# Nanobody variants against Darcynin 1

The target was Darcynin 1, from Pseudomonadota.

Target sequence: MITVFVLLKTTREWLRLERSERNRIADTVLSTVLPDNKVTLRMFDAEAFTTKCTDVAMFEAEDMESFYFAIERLRDSELITKPYFEMVDIIPSLENGYKAFEKAS

Starting nanobody, numbered sequentially along the chain: EVQLVESGGGLVKPGGSLRLSCAASGFTFSDYSMAWFRQAPGKEREFVSKIWINGKTEYADSVKGRFTISRDNAKNSLYLQMNSLRAEDTAVYYCARVEVGFGGFRYIWGQGTLVTVSS

All structures and effects on binding were computed rather than measured.

## CDR2 and the surrounding loops

The first design combined K56I in CDR2 with R106Q in CDR3. Binder K56 had hydrogen-bonded to the backbone of target L34 and touched P35, while binder R106 lay near the like-charged target R19. The pair was predicted to weaken binding, so the starting nanobody remained the current lead. The variant could not be placed reliably, leaving the cause unclear.

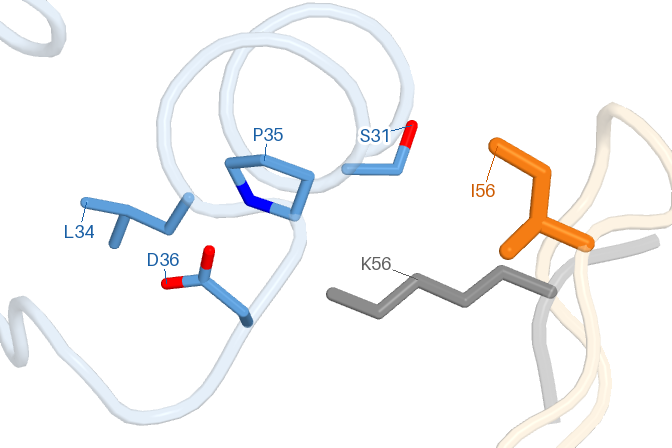
K56I near target S31, L34, P35 and D36, with the old side chain gray, the new one orange and target residues blue. Dashes in these pictures mark polar contacts in a single prediction; the text counts only contacts that most of the models share.

W52E and I53K altered adjacent CDR2 residues. W52 had rested against target D27, L30 and S31, and I53 had contacted target R24 and D27. This design underperformed in silico and had no dependable binding geometry. Charged side chains may have been poor substitutes for nonpolar surfaces against the target helix.

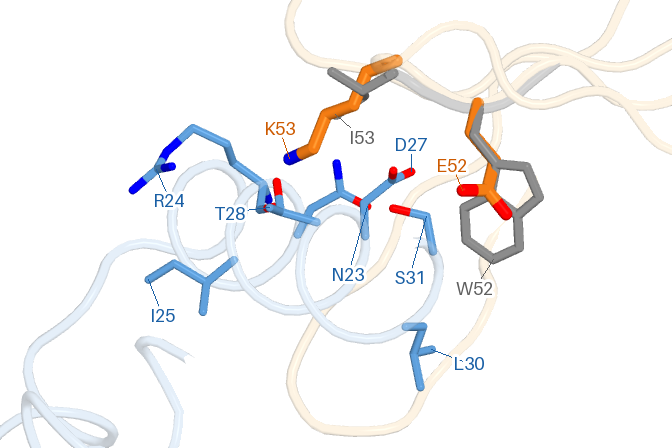
W52E and I53K overlaid on the earlier pose, beside target R24, D27, L30 and S31.

F102V shortened a CDR3 residue that had reached target W14, A26, L30, M43, L79 and F85. Predicted binding was essentially unchanged, and the change was not kept. Valine only grazed target M43 and D45, but new hydrogen bonds, from binder G103 and K56 to the backbones of target M43 and S31 respectively, may have compensated.

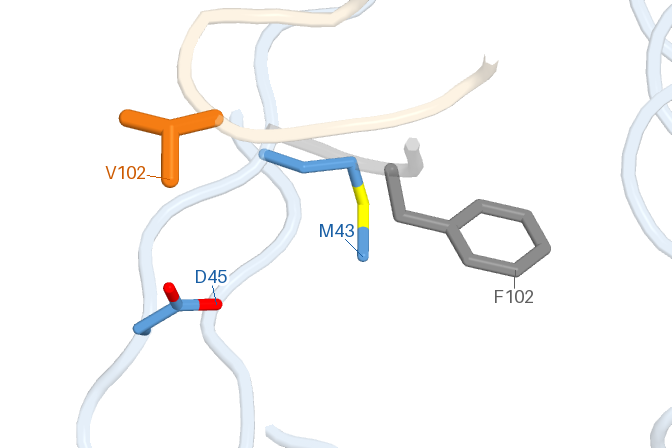
F102V near target M43 and D45, with the old binder overlaid on the new pose.

F102M replaced the same ring, together with R106K beside target R19. The design performed about as well as the current lead in silico and was set aside. Methionine contacted target M43, and lysine preserved the like-charge pairing. An aromatic ring at binder position 102 thus appeared dispensable.

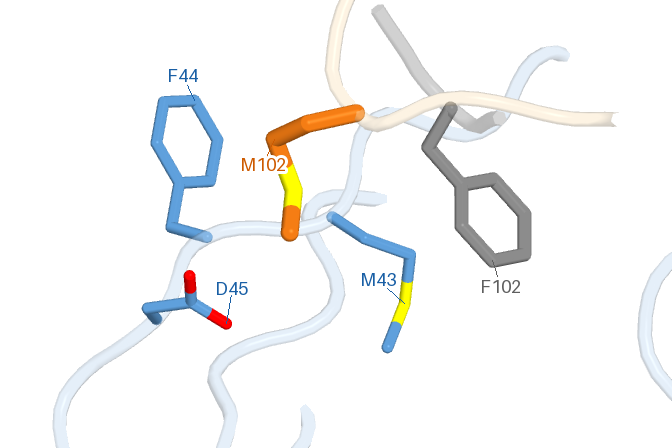
F102M near target M43, F44 and D45, with the old binder overlaid on the new pose.

Y32Q removed a CDR1 ring that lay against target N23, and W52Q removed the indole covering target D27, L30 and S31. Together they were expected to hurt binding. No reliable complex emerged, possibly because flexible glutamines could not reproduce the broad aromatic surfaces.

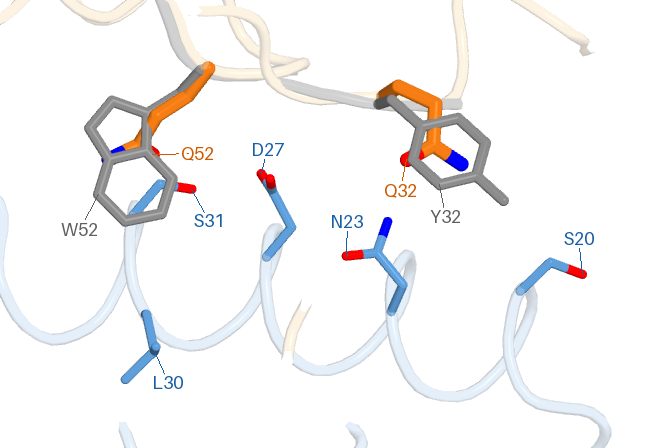
Y32Q and W52Q overlaid on the earlier pose, beside target N23, D27, L30 and S31.

K56S and R106L replaced the lysine contacting target L34 and P35 and the arginine near target R19. Predicted binding held level, and neither was retained. Neither new residue made a steady contact, although binder D31 gained contacts with target S20 and R24. Losing the lysine's contacts therefore seemed insufficient to explain the first design's result.

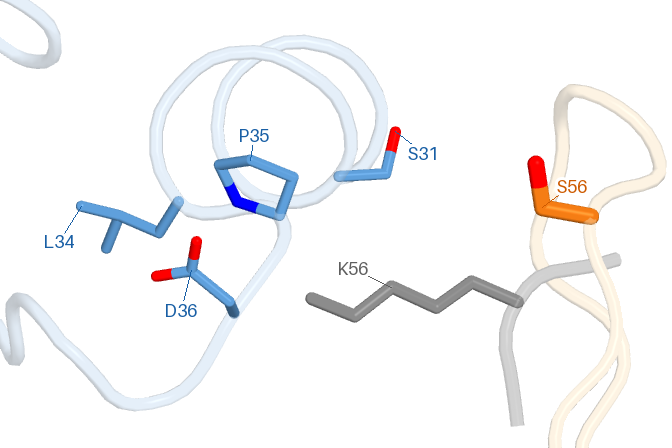
K56S beside target S31, L34, P35 and D36.

## The loops along the target helix

V100F and F105W enlarged two CDR3 residues. V100 had touched target A26, D27 and L30, with a backbone hydrogen bond to N23, whereas F105 had no consistent partner. The design outperformed the starting nanobody in silico and became the current lead. In a shifted pose, F100 kept the hydrogen bond and contacted target A26, L30 and M43, while W105 met target L30. Fuller coverage of this nonpolar patch probably helped, although neither change was tested alone.

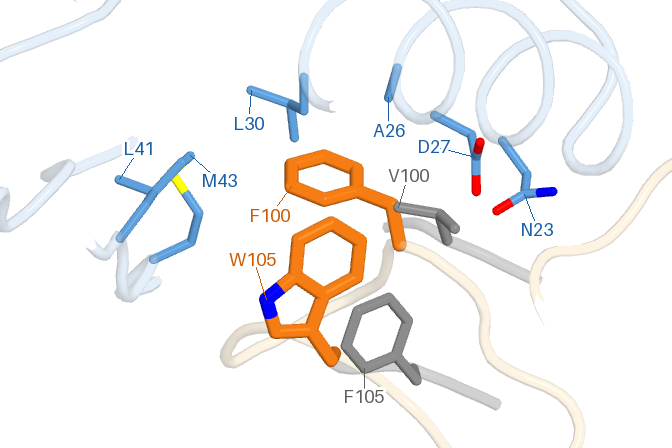
V100F and F105W among target N23, A26, L30, L41 and M43.

W52L was next paired with E99Q in CDR3. In the current lead, W52 covered target D27, L30 and S31, and E99 touched target N23. The changes were predicted to diminish binding sharply. The binder's placement became uncertain, perhaps because leucine covered too little of the helix, though the lost charge could also have mattered.

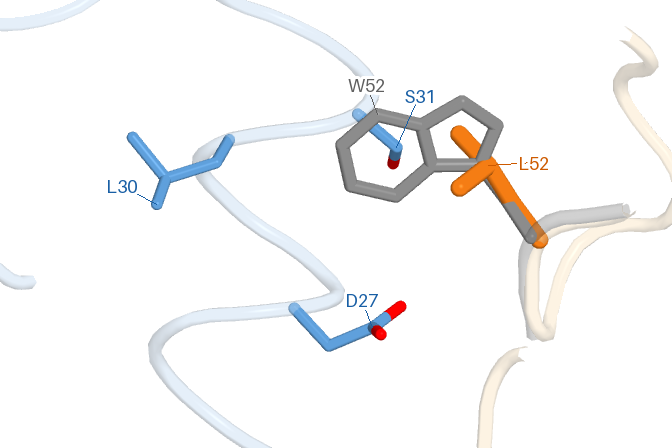
W52L overlaid on the earlier pose, beside target D27, L30 and S31.

In CDR1, D31S and Y32N replaced residues that both contacted target N23, with D31 also touching target R24. This design underperformed by a wide margin in silico. It gave no trustworthy geometry, and loss of the tyrosine ring was one possible cause.

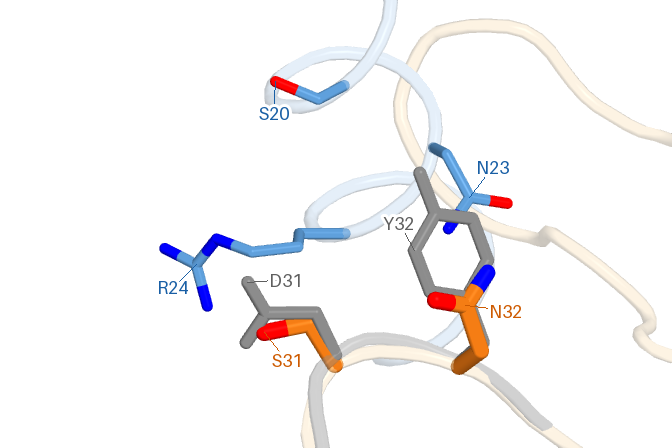
D31S and Y32N overlaid on the earlier pose, near target S20, N23 and R24.

W52Y put a smaller ring opposite target D27, L30 and S31, while G103N added a side chain where CDR3 skimmed target M43 and D45. Binding was predicted to weaken greatly, and no clear pose was found. Tyrosine may have fitted poorly, or asparagine may have restricted the loop.

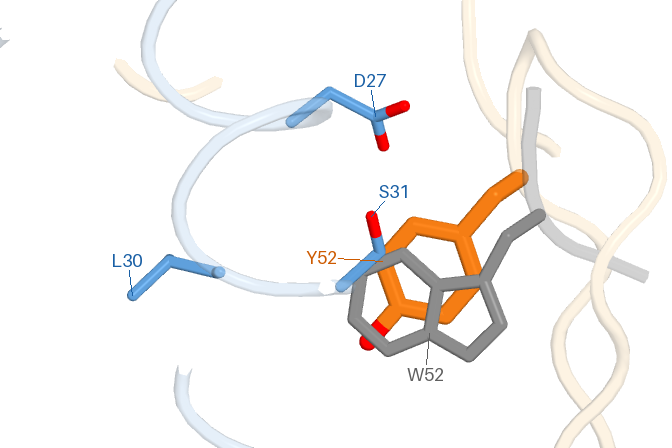
W52Y beside target D27, L30 and S31.

Y32T alone replaced the CDR1 ring lying against target N23. It was expected to hurt binding severely, and the variant could not be positioned with confidence. This isolated change suggested that the tyrosine mattered, through either its contact or support of the loop's shape.

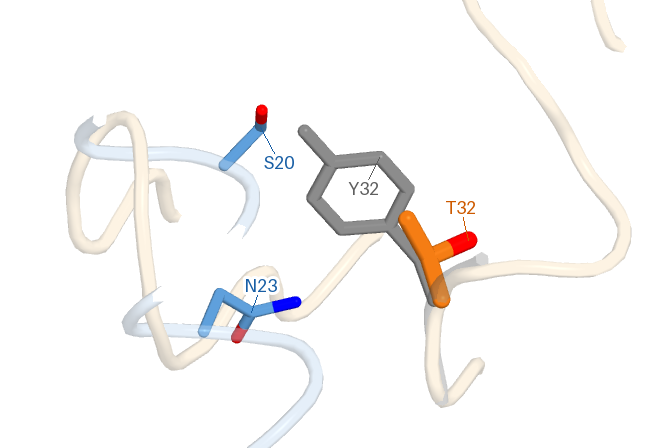
Y32T overlaid on the earlier pose, near target S20 and N23.

## CDR2 and the target's helix-to-loop junction

E58N changed a CDR2 residue that had only brushed target L34 and N37. It was predicted to boost binding substantially and joined V100F and F105W in the current lead. N58 hydrogen-bonded to the backbone of target P35. Further hydrogen bonds linked binder Y59 to target N37 and binder W105 to target L41, while CDR1 lost packing against target N23 and R24. A short, neutral amide probably suited this loop because it can donate a hydrogen bond, which glutamate ordinarily cannot.

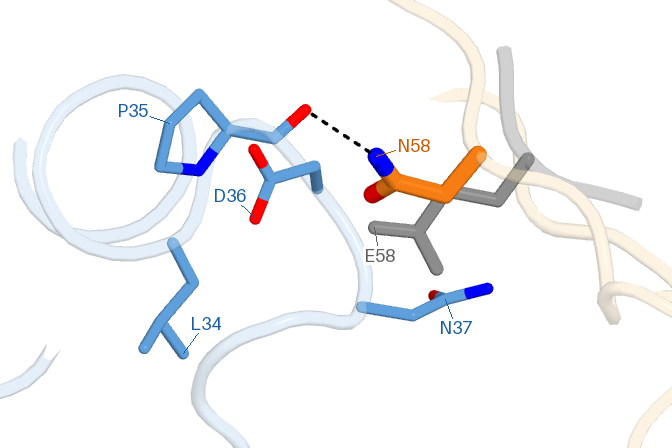
E58N beside target L34, P35, D36 and N37.

S33K replaced a CDR1 serine hydrogen-bonded to target D27, and K56S shortened the lysine that now rested on target S31. The design markedly underperformed the current lead in silico, with no reliable pose. Because K56S had been tolerated in another combination, crowding by the long K33 seemed the likelier cause, despite its complementary charge.

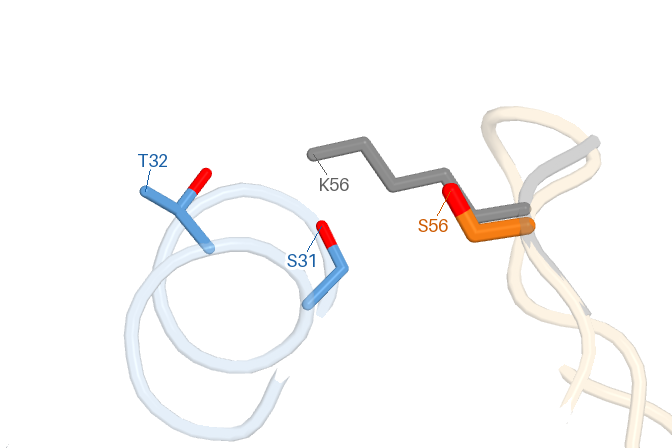
K56S beside target S31 and T32.

W52L was then combined with K56N. Both original residues contacted target S31, and the tryptophan also reached target D27 and L30. The pair was predicted to weaken binding considerably. No new contacts could be assigned, but the result was consistent with a need for the large indole.

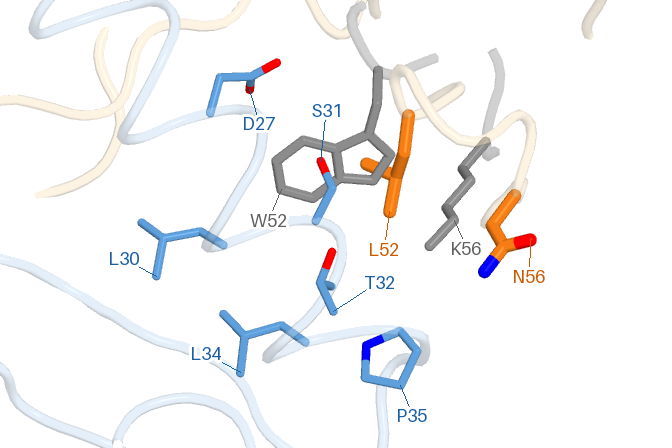
W52L and K56N near target D27, L30, S31, T32 and L34.

W52Y again altered the ring on the target helix, this time with N54S, at a CDR2 residue hydrogen-bonded to target S31. These changes were expected to hurt binding greatly, and the pose was unresolved. Serine may have been too short for that bond, although every design lacking W52 had fared poorly.

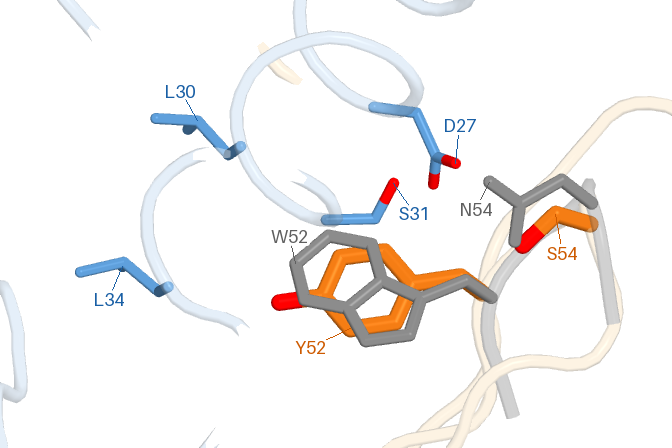
W52Y and N54S beside target D27, L30, S31 and L34.

## CDR3, CDR1 and the target's strand and helix

G104Q added a side chain to a CDR3 glycine in light contact with target M43. The change was predicted to diminish binding. Glutamine only skimmed target M43 and D45, and binder G103 lost a backbone hydrogen bond to target D45. New contacts from binder D61 to target N37 and binder F102 to target R19 apparently did not compensate, suggesting that the loop benefited from glycine's flexibility.

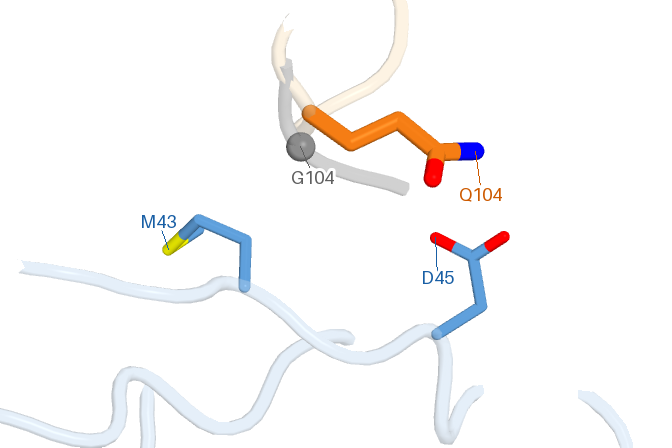
G104Q near target M43 and D45.

W105F restored the starting phenylalanine, and R106L removed the positive charge near target R19. W105 had touched target L30 and hydrogen-bonded to the backbone of target L41. The pair was predicted to strengthen binding and was carried forward. F105 lay against target L30, L41 and M43, L106 grazed target R19, and binder F100 gained target W14 and F85. Better nonpolar packing and reduced repulsion may have outweighed lost hydrogen bonds, including that from binder G103 to target D45, but the contributions were not separated.

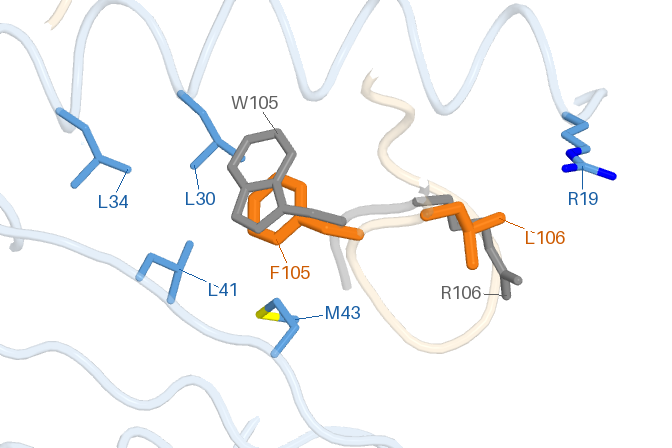
W105F and R106L among target R19, L30, L41 and M43.

D31L and E99Y removed two acidic side chains. The D31 backbone had hydrogen-bonded to target N23, while E99 touched that residue and formed a salt bridge with target R19. The design underperformed heavily in silico. L31 kept the backbone bond, and Y99 contacted both target residues and hydrogen-bonded to the R19 backbone. The missing salt bridge was the most plausible cause, though D31L could have contributed.

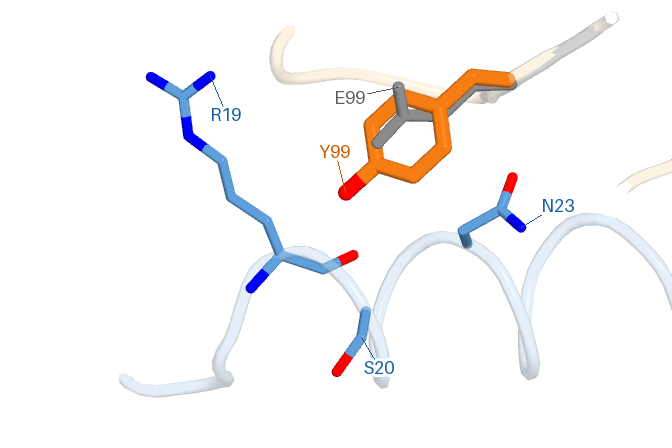
E99Y beside target R19, S20 and N23.

S33F replaced the CDR1 serine hydrogen-bonded to target D27. Binding was predicted to weaken sharply, and no dependable complex was obtained. Like lysine, phenylalanine was probably too large here, and its ring could not supply the hydrogen bond.

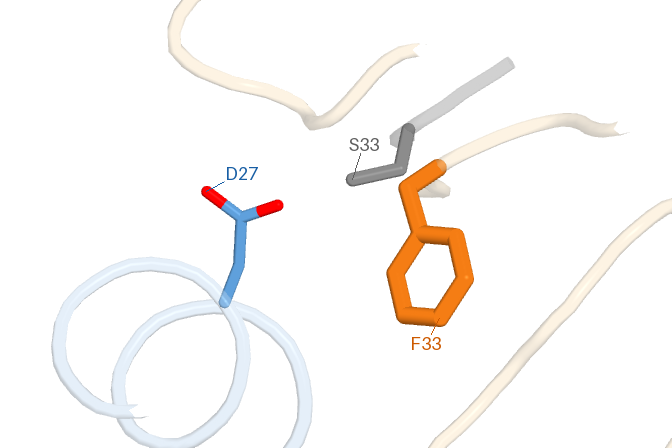
S33F beside target D27.

## The interface as a whole

The best design differed from the starting nanobody by E58N, V100F and R106L, and far outperformed it in silico, with a confidently predicted interface.

Final sequence: EVQLVESGGGLVKPGGSLRLSCAASGFTFSDYSMAWFRQAPGKEREFVSKIWINGKTNYADSVKGRFTISRDNAKNSLYLQMNSLRAEDTAVYYCARVEFGFGGFLYIWGQGTLVTVSS

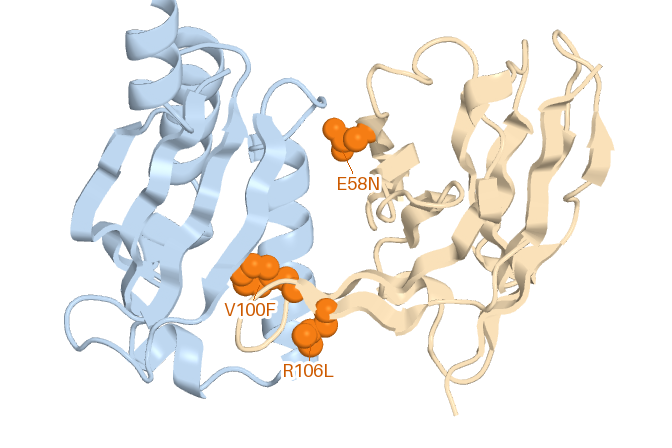
The final complex, with the target pale blue, the binder pale orange and side chains that differ from the start as orange spheres.

The predictions favored aromatic CDR3 residues over the target's nonpolar patch: binder F100 against target W14, A26, L30, M43 and F85, and binder F105 against target L30, L41 and M43. Along the helix, they favored a small hydrogen-bonding residue at binder position 33, facing target D27. Binder W52, I53 and N54 also appeared worth keeping, although they were changed only in pairs. So did binder Y32, even though it had no steady contact in the final complex.

At the target's loop, the predictions preferred a neutral amide at binder position 58, which in the final complex bonded to the backbones of target L34 and D36. Near target R19, the favored design combined acidic E99 with uncharged L106. Binder position 102 tolerated smaller nonpolar residues in the starting background. The predictions argued against long or bulky side chains at binder position 33, nonaromatic polar replacements for Y32, glutamine in place of G104, and combinations that removed W52 or E99.